# Single and paired changes to a minibinder against a Woesearchaeota cofactor biosynthesis protein

A histidine near the end of a helix marked the binding site on the target, the dinitrogenase iron-molybdenum cofactor biosynthesis protein from Candidatus Woesearchaeota. All structures and outcomes here were predicted by computation, and none was measured.

Target sequence: MKVVVSAKSNDIKSEVDPRFGRCRYFIIAHIENKVITSIEIIENTAKELEHGAGTKAAEIVAETGAKVLITGRLGPNAIEALSHFGIQAYSATCDINSAIKDFIDEKLKRI

Starting 67-residue minibinder: DSEEEEELYREFKEFLERTKFSPFVKKILLRRFRRLLERGEYREARRMMRRVMRLYRLYLEEEDEEQ

Predicted starting complex, target first:
């Protein structure tokens, strides 16, 4: 399964970026048998937009094929976009590795 | 009925073809809309169409206000 995490840096050891539309990176984690098997890192091009960053970021996440997003906070437009794109969002305020582990263990709250 | 289902689907598809959403996102939206229609959830399908149209308008207006 594919999980996307909003990230403060291009490193899985960094923290979840609490901002979704304005985060610097998306980390794409491939999870099989409750372990991370690979990661991809992409720059969030939506962060450069004057407006519409949340909706554009949701489109970027959808294009990865992920059905799960881990982030900190979502505005109402981003929530609606993610819902229509079939993506479930979860909240975390820790490092990305811990956040993914907490998701696998079903400890994260859905947004 | 199947006539109403096909009319709603065509209307939503024609709207989406006019948007700048990516082909991948358009496919997701059409699939979800079709599922609602197949379940006979026409009220929810119309609500989804209105909400997506509003979302696209906000997306476009927020991008255009700075130009």
């Amino acid at each position: 399964m594919k999980v996307v995490v909003s990230a403060k840096s291009n490193d899985i050891k960094s923290e979840v970026d609490p901002r979704f539309g304005r985060c610097r990176y998306f980390i794409i984690a491939h999870i099989e048998n409750k372990v991370i098997t690979s990661i991809e890192i992409i720059e969030n091009t939506a962060k450069e937009l004057e407006h519409g960053a949340g909706t554009k970021a949701a489109e970027i996440v959808a294009e990865t094929g992920a059905k799960v997003l881990i982030t900190g906070r979502l505005g109402p437009n981003a929530i609606e976009a993610l819902s229509h794109f079939g993506i479930q969002a979860y909240s975390a305020t820790c490092d990305i590795n811990s956040a993914i582990k907490d998701f696998i263990d079903e400890k994260l709250k859905r947004i | 009925d199947s006539e109403e289902e096909e009319e709603l689907y065509r209307e939503f598809k024609e709207f989406l073809e006019r948007t700048k959403f990516s082909p991948f996102v358009k496919k997701i939206l059409l699939r979800r809309f079709r599922r609602l229609l197949e379940r006979g959830e026409y009220r929810e399908a119309r609500r989804m169409m209105r909400r997506v149209m509003r979302l696209y308008r906000l997306y476009l207006e927020e991008e255009d206000e700075e130009q």

That histidine, target His84, met binder Leu29 and Arg32 from helix 2 and Val52 from helix 3. Nearby, binder Val25 and Ile28 lay against target Phe85. Each candidate was made by changing the template, the best binder design up to that point.

## Valine 52 to leucine

Leucine at 52 was superior by the score and entered the template. Both side chains rested against target His84, so the longer leucine may simply have filled the space better.

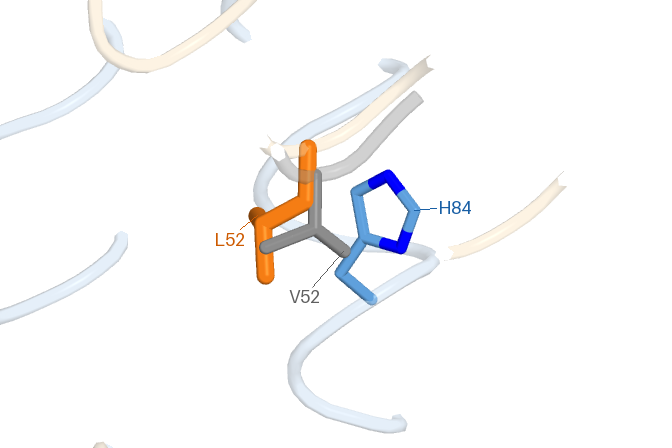
Valine 52 to leucine beside target His84, with the old side chain gray, the new one orange and the target blue. Each close-up shows one of several predicted models, with close polar atoms joined by dashes; only those that persist from model to model count as bonds in the text.

## Leucine 58 to alanine, glutamate 65 to aspartate

Ala58 with Asp65 was predicted to strengthen binding, and both were kept. Position 58, in helix 3, only grazed target Asn77 either way. In the binder's tail, Glu65 had lacked a steady partner, whereas Asp65 lay against target Gly54 and Asn77 and hydrogen-bonded to the target's Ala78 backbone. That suggested a role for the shorter acid, though neither change was isolated.

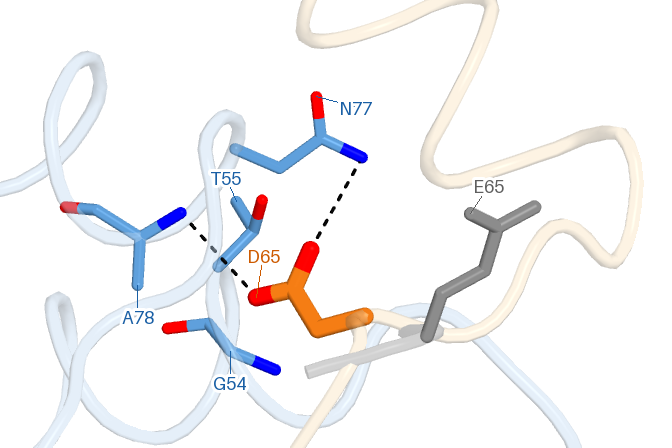
Glutamate 65 to aspartate, with target Gly54, Thr55, Asn77 and Ala78.

## Leucine 60 to phenylalanine, glutamate 66 to asparagine

The candidate with Phe60 and Asn66 was a poorer predicted binder and was dropped. Position 60, in helix 3, lost its faint contact with target His51. Tail position 66 went from brushing target Pro76 to brushing target Phe20, Gly21, Arg73 and Gly75. Such marginal contacts explained little.

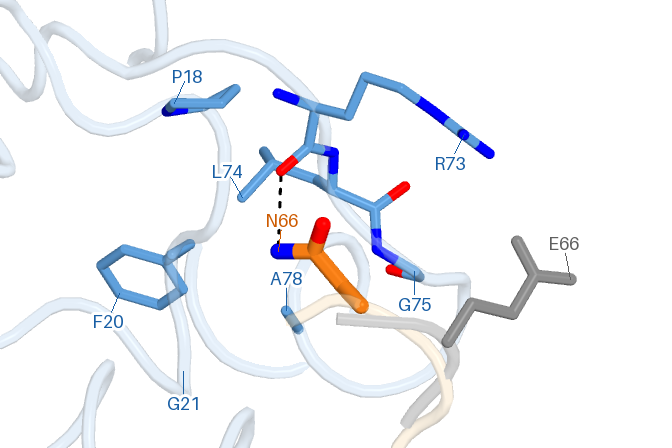
Glutamate 66 to asparagine, near target Phe20, Gly21, Arg73 and Gly75.

## Arginine 32 to histidine

Histidine at 32 was inferior by the score, so arginine stayed. Arg32 had hydrogen-bonded to the backbone of target Ser83 and His84, but histidine hardly reached the latter, probably because it is shorter. Binder Asp65 also stopped packing against target Asn77.

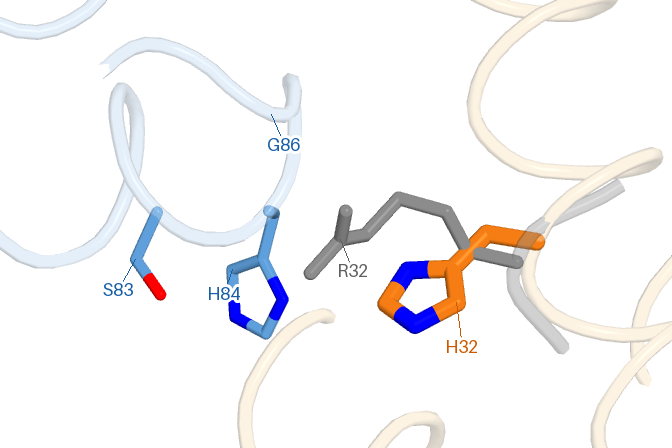
Arginine 32 to histidine, with target Ser83, His84 and Gly86.

## Valine 25 to methionine, glutamate 62 to glycine

Together, Met25 and Gly62 were predicted to weaken binding greatly and were discarded. Val25 had sat against target Glu59 and Phe85, and tail residue Glu62 against target His51. The candidate could not be placed reliably on the target, leaving no new contacts to interpret.

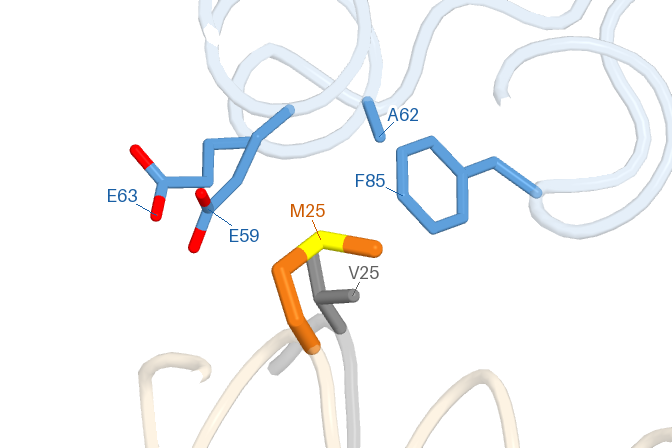
Valine 25 to methionine, with target Glu59, Ala62, Glu63 and Phe85.

## Methionine 48 to phenylalanine

Phenylalanine at 48 gave a better predicted binder, which became the template. Met48, in helix 3, had only skimmed target His84; Phe48 packed against it and added a backbone hydrogen bond. Binder Leu52 gained a backbone hydrogen bond to the same histidine, and binder Arg32 settled against target Gly86. The rigid aromatic ring plausibly seated the histidine better than flexible methionine had.

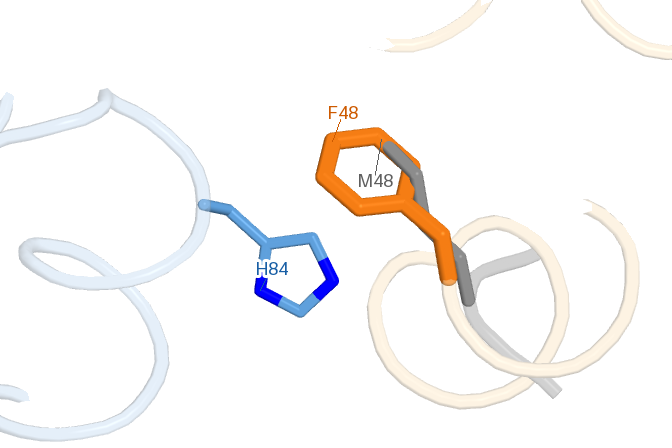
Methionine 48 to phenylalanine beside target His84.

## Aspartate 64 to glutamate

Glutamate at 64 was far inferior by the score and was rejected. Neither acid held a steady target contact from this tail position. Binder Leu52 lost its backbone hydrogen bond to target His84, but nothing local explained so large a decline.

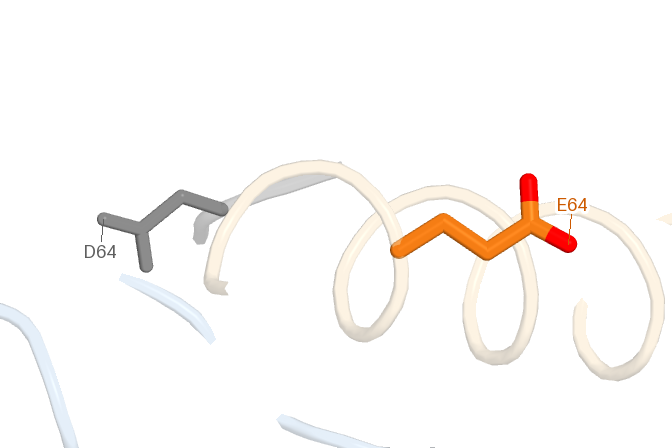
Aspartate 64 to glutamate, with the old binder laid onto the new pose and no target residue close enough to draw.

## Aspartate 65 to serine

With serine at 65, the candidate was a much poorer predicted binder, and aspartate remained. No trustworthy bound arrangement emerged. Asp65 had no stable target contact in this template's model, so the contacts did not account for the loss.

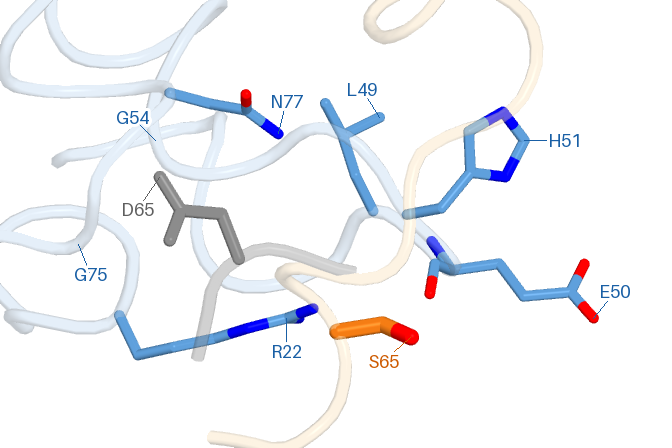
Aspartate 65 to serine, laid onto the template's pose near target Arg22, His51, Gly54 and Asn77.

## Leucine 55 to phenylalanine

Phenylalanine at 55 was predicted to weaken binding sharply and was not kept. From helix 3, Leu55 had touched target Asn77, Glu80 and Ala81; the ring exchanged Asn77 for target Thr55 and His84. Binder Ile28 gained contact with target Ala62, but binder Phe48 lost its hold on the histidine, and binder Ser22 its backbone hydrogen bond to target Glu59. The extra bulk may have shifted both helices.

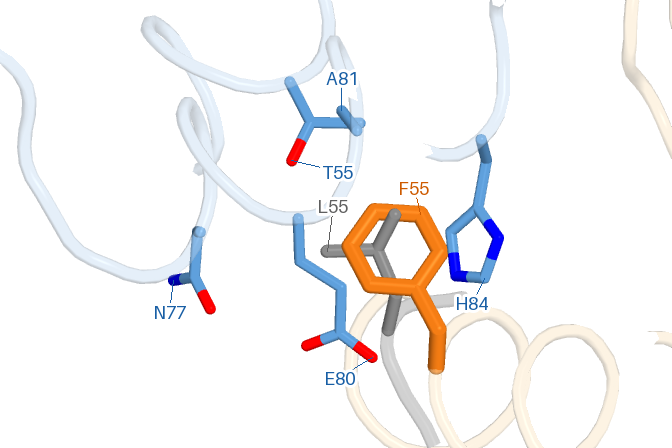
Leucine 55 to phenylalanine, with target Thr55, Asn77, Glu80, Ala81 and His84.

## Arginine 51 to isoleucine, leucine 60 to threonine

Ile51 with Thr60, both in helix 3, proved inferior by the score, and the template stood. Arg51's salt bridge to target Glu80 gave way to isoleucine packing against target His84, which lost its hydrogen bond with binder Leu52. Position 60 no longer brushed target His51. Losing the charge pair was a plausible cause, but was not tested alone.

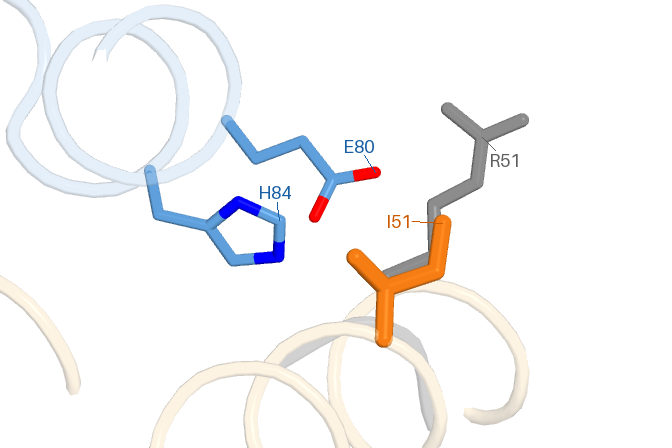
Arginine 51 to isoleucine, with target Glu80 and His84.

## Isoleucine 28 to threonine, arginine 32 to asparagine

The candidate carrying Thr28 and Asn32 was about level by the score and was not adopted. Threonine still touched target Phe85. Asparagine kept the hydrogen bond to the target's His84 backbone while giving up arginine's other contacts, and binder Tyr59 gained packing against target Lys56. The retained bond may explain why this pair was tolerated when histidine at 32 was not.

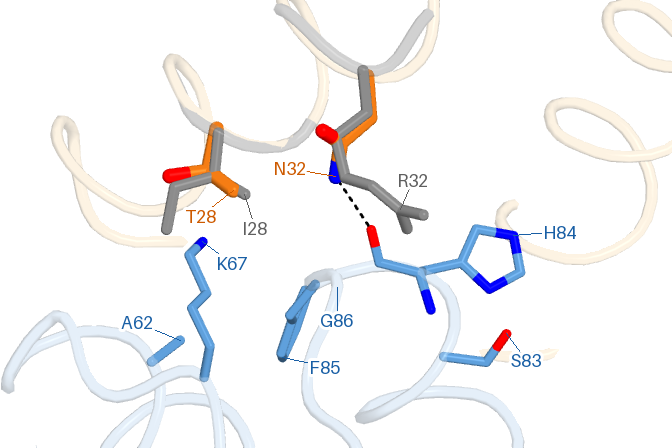
Isoleucine 28 to threonine and arginine 32 to asparagine, near target Ser83, His84, Phe85 and Gly86.

## Glutamate 62 to tryptophan, aspartate 64 to threonine

Trp62 with Thr64 made a far poorer predicted binder, which was set aside. Glu62 had leaned on target His51, while Asp64 had no regular partner. Without a dependable pose for the candidate, the cause stayed unclear; added bulk and lost negative charge were both possible.

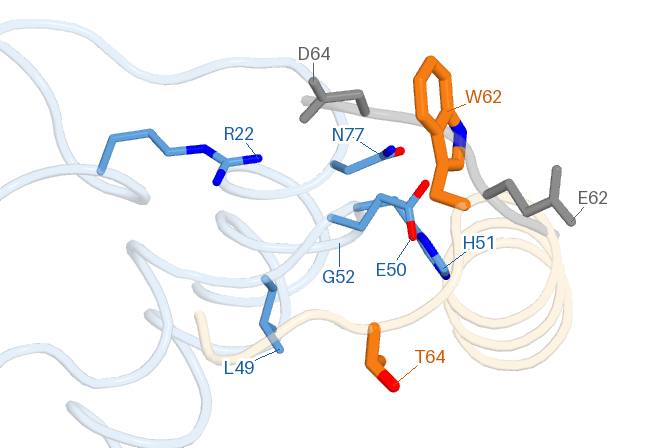
Glutamate 62 to tryptophan and aspartate 64 to threonine, laid onto the template's pose near target Arg22, His51 and Asn77.

## Phenylalanine 24 to tyrosine, isoleucine 28 to tyrosine

Tyrosines at 24 and 28 left predicted binding about the same and were not retained. On helix 2, Tyr24 kept target Ala62 and Glu63 but lost Gly65. Tyr28 still met target Phe85, now also bonding to its backbone, and replaced binder Arg32 against target Gly86. Binder Glu62 gained a backbone hydrogen bond to target His51. Gains and losses apparently balanced.

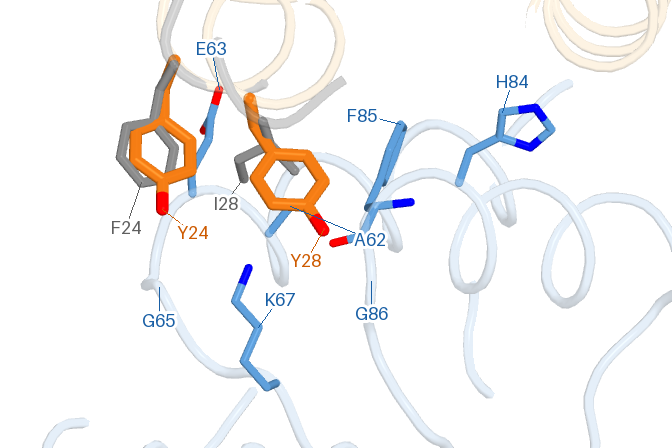
Phenylalanine 24 to tyrosine and isoleucine 28 to tyrosine, near target Ala62, Glu63, Phe85 and Gly86.

## Phenylalanine 24 to tryptophan

Tryptophan at 24 was comparable by the score, so phenylalanine stayed. The larger ring remained against target Glu63, trading packing against target Ala62 and Gly65 for a hydrogen bond to that alanine's backbone. Binder Leu55 also reached target Thr55. Position 24 seemed to accept various aromatic rings.

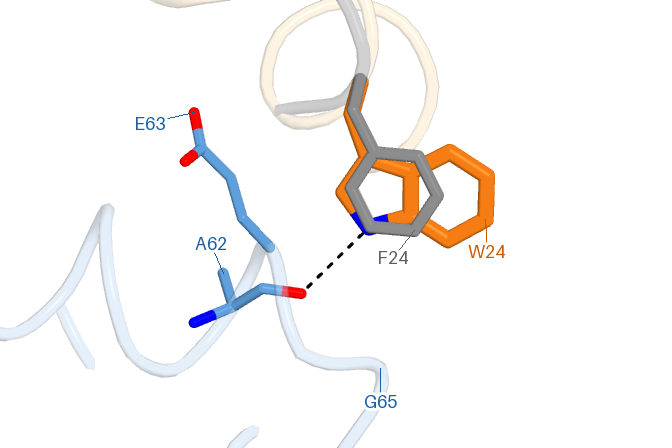
Phenylalanine 24 to tryptophan, with target Ala62, Glu63 and Gly65.

## Leucine 52 to aspartate, aspartate 65 to glutamine

Combining Asp52 and Gln65 was predicted to weaken binding substantially, and neither was kept. Asp52 still touched and hydrogen-bonded to target His84, and position 65 remained unengaged. Elsewhere, gains included a salt bridge from binder Arg54 to target Glu80. However, binder Ile28 left target Phe85, binder Leu55 left target Asn77, and binder Phe48 lost its hydrogen bond. Charge among nonpolar neighbors may have disturbed the fit, although either change could have been responsible.

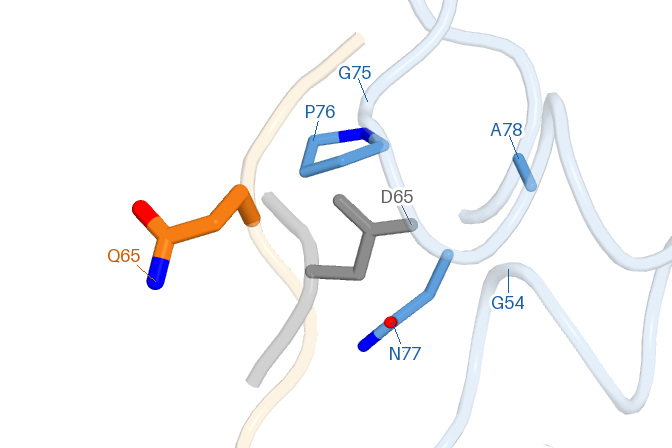
Aspartate 65 to glutamine, with target Gly54, Gly75, Pro76, Asn77 and Ala78.

## Phenylalanine 48 to aspartate

Aspartate at 48 yielded a poorer predicted binder and was dropped. It scarcely reached target His84, where phenylalanine had packed, and binder Leu52 lost its backbone hydrogen bond there. As with methionine, this suggested that the ring supported the surrounding contacts.

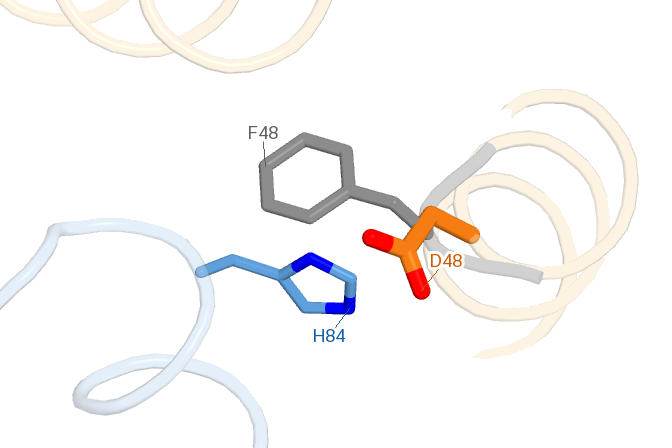
Phenylalanine 48 to aspartate beside target His84.

## Glutamate 62 to glycine

Glycine at 62, on its own, was superior by the score and joined the template. Contact with target His51 dwindled, while binder Leu55 gained packing against target Thr55. Glycine's flexibility may have let the tail settle. The result also pointed to Met25 as the likely problem in the earlier pairing, although that template had differed.

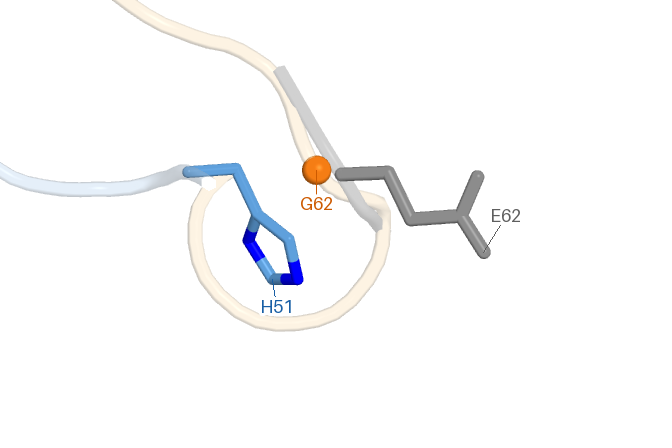
Glutamate 62 to glycine beside target His51.

## Glutamine 67 to histidine

Histidine at 67 left predicted binding essentially unchanged and was not carried forward. The terminal glutamine had grazed target Arg22 and Arg73. Histidine lay against target Arg73 and Leu74, and its backbone hydrogen-bonded to that of target Gly21, while binder Asp65 reached target Pro76. Why these contacts brought no advantage was unclear.

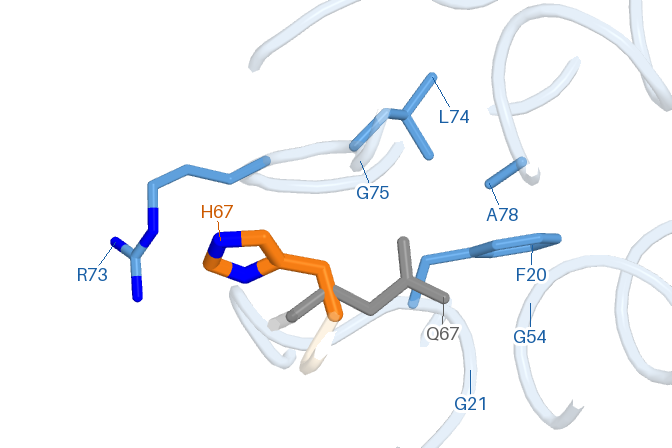
Glutamine 67 to histidine, near target Gly21, Arg73 and Leu74.

## The final design and what the predictions favored

The best design combined valine 52 to leucine, leucine 58 to alanine, glutamate 65 to aspartate, methionine 48 to phenylalanine and glutamate 62 to glycine. It was a far better predicted binder than the start, with a confidently modelled interface.

Final sequence: DSEEEEELYREFKEFLERTKFSPFVKKILLRRFRRLLERGEYREARRFMRRLMRLYRAYLEGEDDEQ

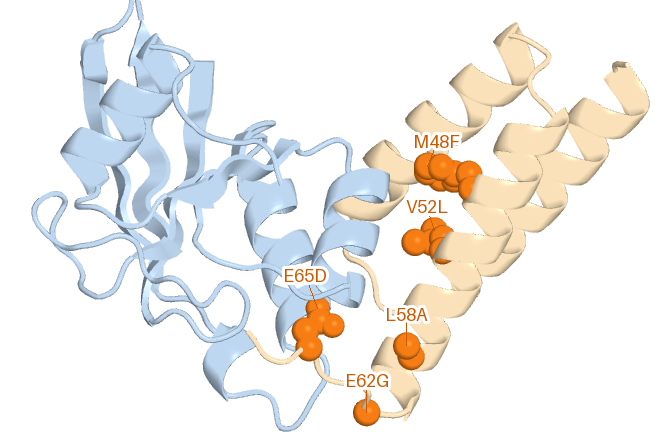
The final complex, with the target pale blue, the binder pale orange and side chains that differ from the start as orange spheres.

The predictions favored surrounding target His84 with nonpolar binder side chains: phenylalanine at 48 and leucine at 52, alongside the untested Leu29. They also favored a side chain at 32 that could hydrogen-bond to that histidine's backbone. Binder Val25 and Ile28 covered target Phe85, Leu55 fitted against target Ala81, and Arg51 paired with target Glu80. Binder position 24 accepted each aromatic ring tried, and 28 tolerated threonine or tyrosine in paired changes.

In the binder's tail, the predictions favored glycine at 62 and aspartates at 64 and 65. In the final model, Asp64 formed a salt bridge with target Arg22 and Asp65 hydrogen-bonded to the backbone of target Asn77 and Ala78, though tail contacts varied between models. The predictions argued against histidine at 32, aspartate at 48, phenylalanine at 55, glutamate at 64 and serine at 65, and, less certainly because they came in pairs, against methionine at 25, isoleucine at 51 and aspartate at 52.